# Nanobody substitutions against a YCII-related domain protein

The target is a YCII-related domain-containing protein from Actinomycetota.

Target sequence: MSYLWTAELTPGAETSDDDLAGAGIGKRFDDQAQAEAWLAEYYDDLSDLGVAQVSLFEEDRLVYGPMSLDEQ

Starting nanobody, numbered sequentially along the chain: QVQLQESGGGLVQAGDSLRLSCAASGRIAINLAFGWFRQAPGKEREFVAGIELIDGSTHYADFVKGRFTISRDNVKNTVYLQMNSLKPEDTAVYYCAAKFWIRGSWAAEYFHYWGQGTQVTVSS

Predicted starting complex, target first:
């Protein structure tokens, strides 16, 4: 039904759940393409916030991940 | 944001070679994939070649087989398209594009970062 990104933080990061929610973690998307487009636009902000990896879920099903946001 | 800039296009004769470059700047995540696309006037944009950064895997459209090679320079964050044995039907604007490799598809609608394009013209 809906898609969302979950986040794993860099070890030692103290980012709060509220900070993650404010950045869009937990936002629901109607389809996978919208979720992917959102990530392409905002992954820099997530990385700056201390997010190391993201995973994409459709409801409770893992669709993809974990995927590292680390720089090459 | 990833920013892409193509270079190396030009006018050449049939049978010639040309190397296109795509300079990538911004934060280059390890899970990105890069692709070359082309579009001739009146035609749809079509996939040419792609490379996944994480393991260096390469992919080619059927029409390319044996003539073009995609490669990258990790230090310079540059992706290349070596085009050999060029034909007049290779005439097009060539675009560099990038996406996160989430779906194993090279369809253009899945790419979110695009360069401005570089013209390649192959005369008889």

Every structure and outcome here is a model's prediction, and none is a laboratory measurement.

## The CDR3 contacts

What happens with I102→L, in the nanobody's CDR3 loop?

Result: Predicted binding is about the same, so the starting design is kept. I102 lies against the target's W5, E36, Y64 and M67. Leucine loses W5, and the binder's W101 loses a backbone hydrogen bond to Y64. An equally large nonpolar side chain apparently still suits this mostly hydrophobic patch.

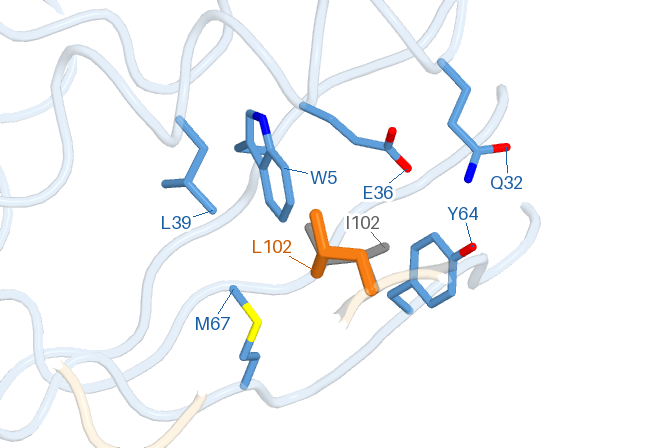
I102→L, with the old side chain in gray, the new one in orange, and target residues including W5, E36, Y64 and M67 in blue. Dashes in these pictures mark polar contacts in a single prediction; some don't hold up in repeat predictions, and the text doesn't count them.

How does H112→A, farther along CDR3, fare?

Result: This candidate is less likely to bind, by the model. H112 rests on the target's helical residues E36, A37 and A40. With alanine, the model cannot place the nanobody reliably, perhaps because a methyl group is too short to cover that surface.

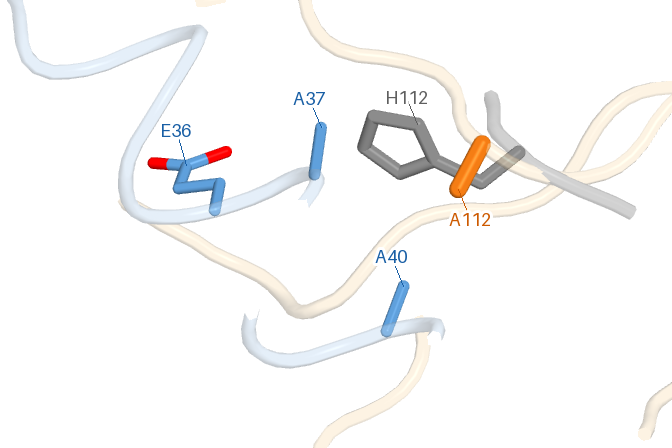
H112→A beside target residues E36, A37 and A40.

## Around the target's Y43

What does L32→F do in CDR1?

Result: Predicted binding is stronger, and this becomes the best design so far. Leucine has no consistent target contact, whereas phenylalanine meets the target's Y43, plausibly a favorable pairing of aromatic rings. Nearby contacts shift too. The binder's F100 trades target A40 for L69, its R27 stops leaning on Y43, and its R72 replaces N74 in hydrogen bonding to target Q72.

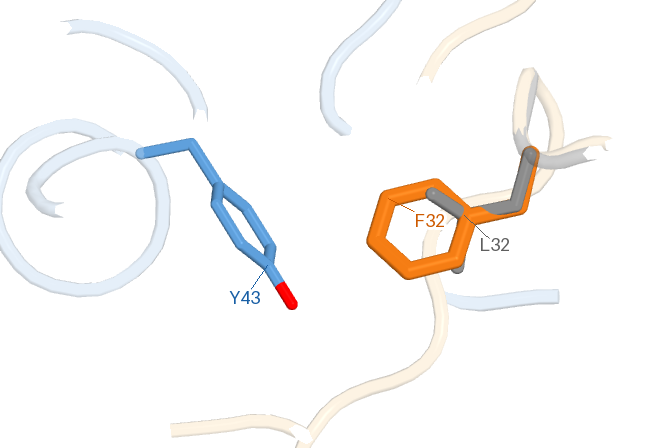
L32→F beside the target's Y43.

With F32 in place, what follows from A29→F in the same loop?

Result: The candidate is predicted to bind far more weakly. A29 only grazes the target's Y43 and its tail from L69 to Q72. Phenylalanine leaves the binding arrangement uncertain, which suggests there is too little room for a bulky ring.

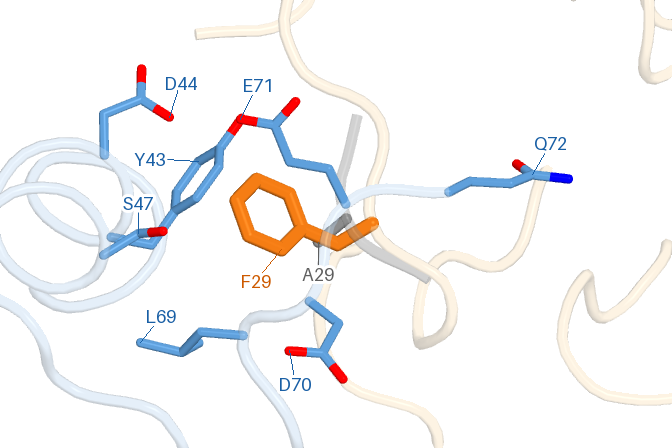
A29→F among target residues including Y43, L69, D70, E71 and Q72.

What is the effect of R27→I, also in CDR1?

Result: It is predicted to impair binding severely. R27 forms a salt bridge with the target's D44, lies against E71, and hydrogen bonds to S47 and the backbone of L69. Isoleucine has neither the charge nor the side-chain donors for this network, a likely reason why no dependable complex emerges.

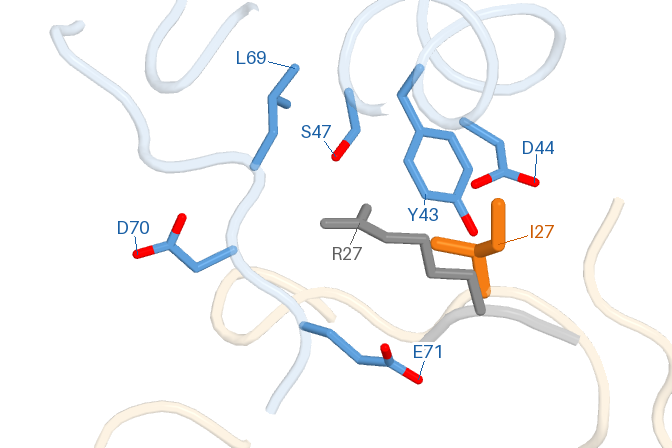
R27→I, overlaid on the earlier design's pose, with target residues including D44, S47, L69 and E71.

How does the interface respond to F100→V in CDR3?

Result: Predicted binding is much weaker. F100 sits against a hydrophobic cluster formed by the target's L39, Y43, M67 and L69. The model finds no convincing placement with valine, which is nonpolar but probably too small to span the cluster.

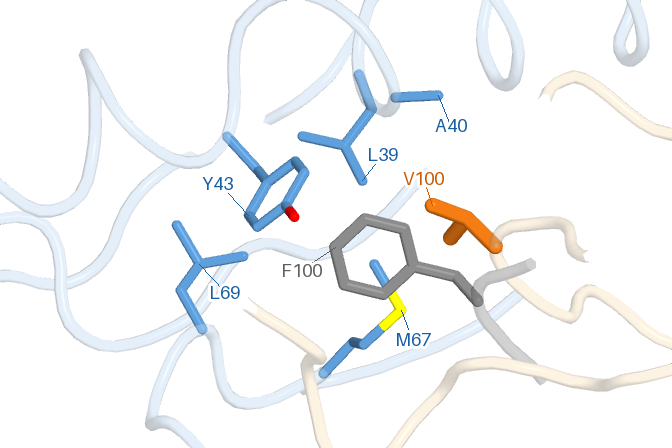
F100→V with target residues L39, A40, Y43, M67 and L69.

What about F32→S, back in CDR1?

Result: By the model, this candidate is far less likely to bind. It removes the ring that meets the target's Y43, and the nanobody's position becomes uncertain. A small polar serine presumably cannot replace that nonpolar surface.

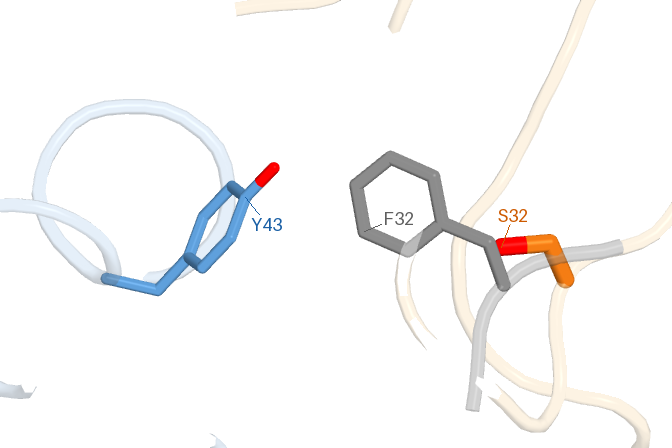
F32→S next to the target's Y43.

What happens when A29→V in CDR1 is combined with I54→S in CDR2?

Result: The pair is predicted to improve binding, and both join F32 in the best design so far. V29 settles against the target's Y43 and L69, which alanine only brushes. The binder's R27 leans on Y43 again, while its R72 loses the hydrogen bond to target Q72. Position 54 has no stable contact before or after. Valine may fill a space too small for phenylalanine, but neither substitution is tested alone.

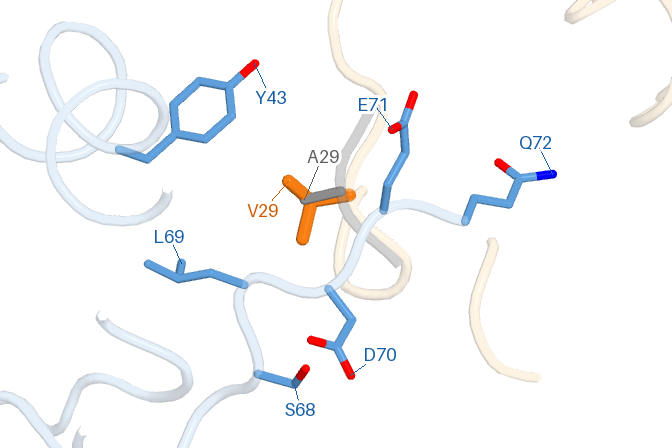
A29→V with target residues including Y43 and L69.

## CDR3 and its surroundings

What does I102→F do in CDR3?

Result: Predicted binding is essentially unchanged, and I102 stays. Phenylalanine keeps isoleucine's target partners and adds L39, while the binder's I30 no longer rests against target D70. The patch seems to accept a larger hydrophobic group without rewarding it.

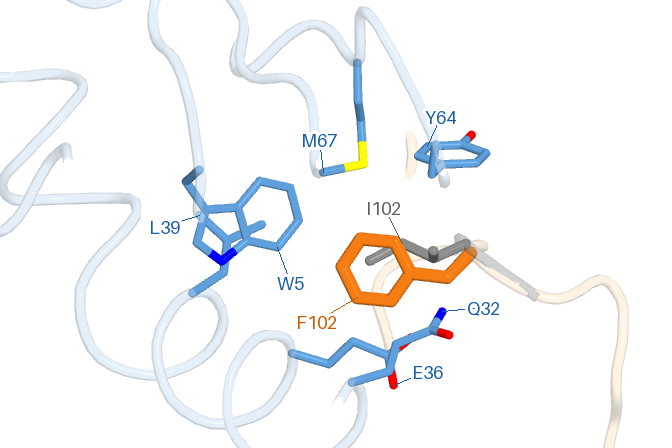
I102→F with target residues including W5, L39, Y64 and M67.

How does Y110→N, in the same loop, fare?

Result: This candidate is predicted to bind more weakly. Neither residue contacts the target consistently, and the binder's I30 again loses its packing with target D70. That loss also occurs without penalty in the previous candidate, so the contacts do not explain the outcome.

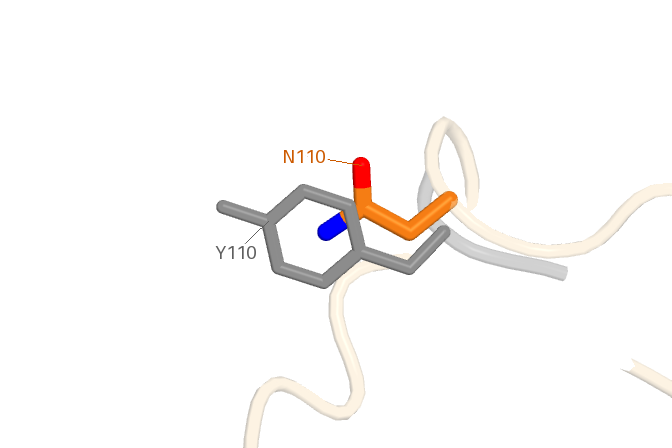
Y110→N, with no target residue near enough to show.

What comes of G104→A, also in CDR3?

Result: The nanobody is predicted to bind more tightly, so A104 enters the best design so far. Neither residue has a lasting target contact, and the binder's I30 loses its packing with target D70 here too. Alanine allows fewer backbone shapes than glycine and may steady the loop, though the contacts themselves offer no explanation.

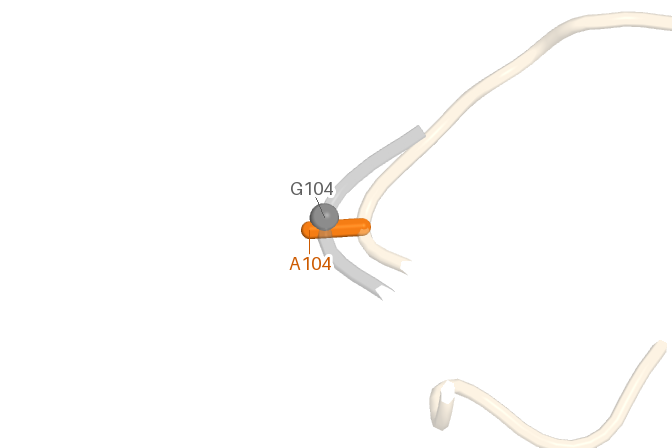
G104→A, with no target residue close enough to draw.

## Across CDR1 and CDR3

What do R27→T in CDR1 and I102→V in CDR3 do together?

Result: Predicted binding is far weaker. The model cannot settle on a complex once the side chains facing the target's D44 and S47 (position 27) and its W5 patch (position 102) are shortened. The earlier R27→I outcome makes arginine's loss a plausible cause, but valine may contribute.

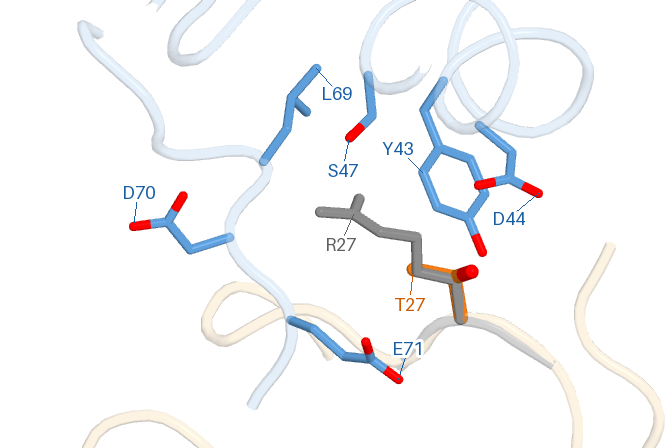
R27→T, overlaid on the earlier design's pose, with target residues including Y43, D44, S47 and E71.

What if CDR3 takes both I102→L and A104→G?

Result: The combination is predicted to impair binding. Leucine again loses the target's W5, and it takes over from the binder's W101 in making a backbone hydrogen bond to Y64. The binder's N31 moves its hydrogen bond from target Y64 to the S68 backbone. Since I102→L alone is neutral in the starting design and G104→A helps, the return to glycine is the likelier cause.

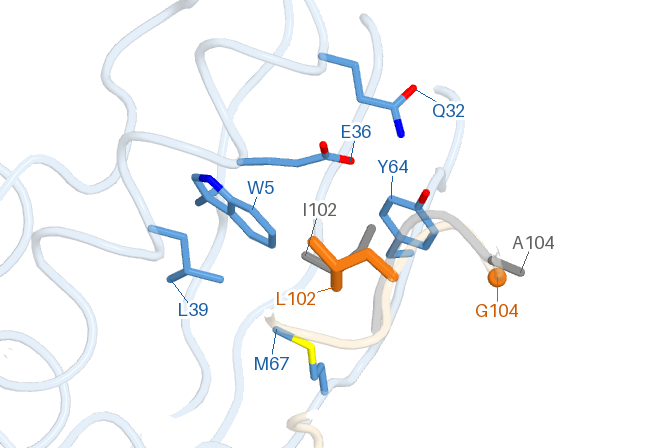
I102→L and A104→G with target residues including W5, E36, Y64 and M67.

What is the effect of F32→Y in CDR1?

Result: The candidate is much less likely to bind, by the model. Tyrosine hydrogen bonds to the target's Y43 in place of phenylalanine's nonpolar contact. The binder loses backbone hydrogen bonds from I30 to target D70 and from W101 to target Y64, along with R103's contact with target Q32. Its N31 and R72 gain contacts with target Y64 and Q72, respectively. Accommodating the added hydroxyl may pull both loops out of position.

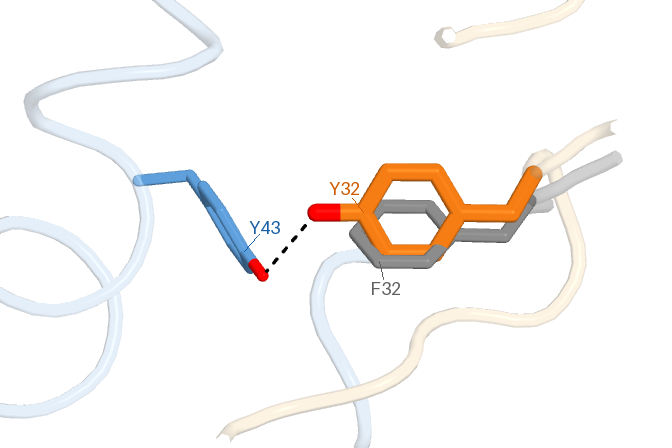
F32→Y alongside the target's Y43.

How do I102→F and Y113→P fare together in CDR3?

Result: They are predicted to impair binding greatly. Y113 lies against the target's A40 and hydrogen bonds to its backbone, and proline does neither. F102 again adds target L39, while the binder's N31 switches from target Y64 to the S68 backbone. Because I102→F alone is neutral in an earlier design, suspicion falls on proline, which may also distort the loop.

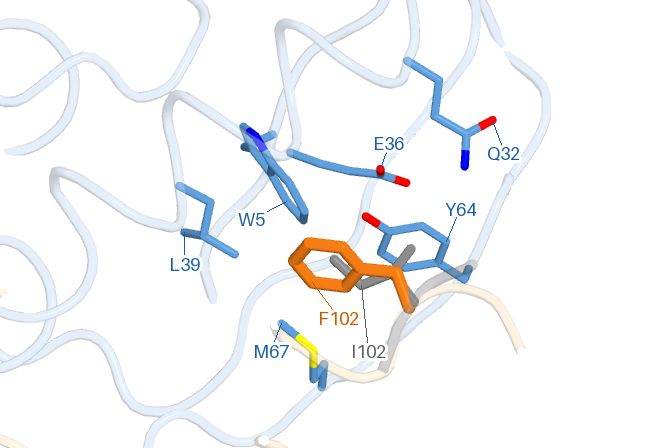
I102→F among target residues including W5, E36, L39 and Y64.

What happens with I102→V and Y113→G at those same positions?

Result: This candidate is predicted to bind much more weakly. No reliable complex emerges. Glycine removes the side chain that meets the target's A40, and valine offers less surface to the W5 patch. Either could matter, and their effects cannot be separated.

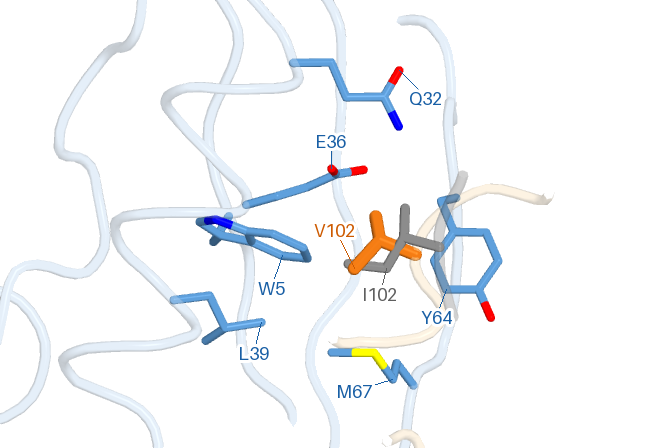
I102→V with target residues including W5, E36, Y64 and M67.

## The whole interface

The best design overall carries A29→V, L32→F, I54→S and G104→A. Its predicted binding is far stronger than the starting nanobody's, although the model has only moderate confidence in the interface.

Final sequence: QVQLQESGGGLVQAGDSLRLSCAASGRIVINFAFGWFRQAPGKEREFVAGIELSDGSTHYADFVKGRFTISRDNVKNTVYLQMNSLKPEDTAVYYCAAKFWIRASWAAEYFHYWGQGTQVTVSS

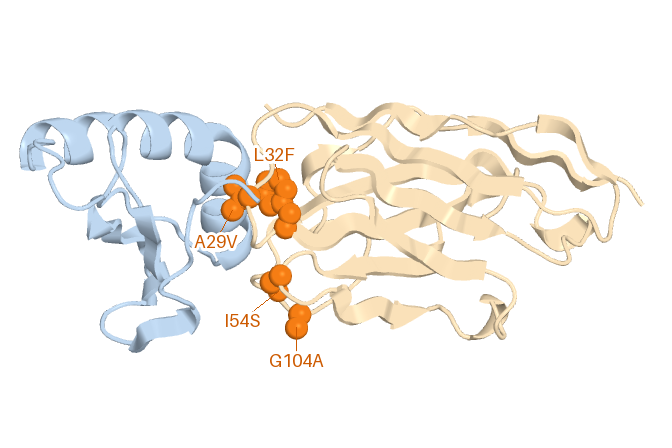
The final complex, with the target in pale blue, the binder in pale orange, and side chains that differ from the start as orange spheres.

The predictions favor a binder that surrounds the target's Y43 and neighboring hydrophobic residues with well-sized nonpolar groups: phenylalanine at 32 and 100, and a compact residue such as valine at 29. Binder position 102 is more tolerant, with isoleucine, leucine and phenylalanine faring similarly.

Around this core, the predictions favor keeping R27 for its polar network near the target's acidic D44 and E71, and H112 and probably Y113 against the helix bearing A40. The modelled interface also includes backbone hydrogen bonds from the binder's I28 and I30 to the target's tail, and a salt bridge from R103 to target E36, though no candidate alters those positions. The binder's A104 and Y110 are preferred despite having no consistent target contact.

The changes to avoid in the binder, by the model, are a bulky ring at 29, a hydroxyl-bearing residue at 32, a small side chain at 100 or 112, the loss of arginine at 27, and probably proline or glycine at 113.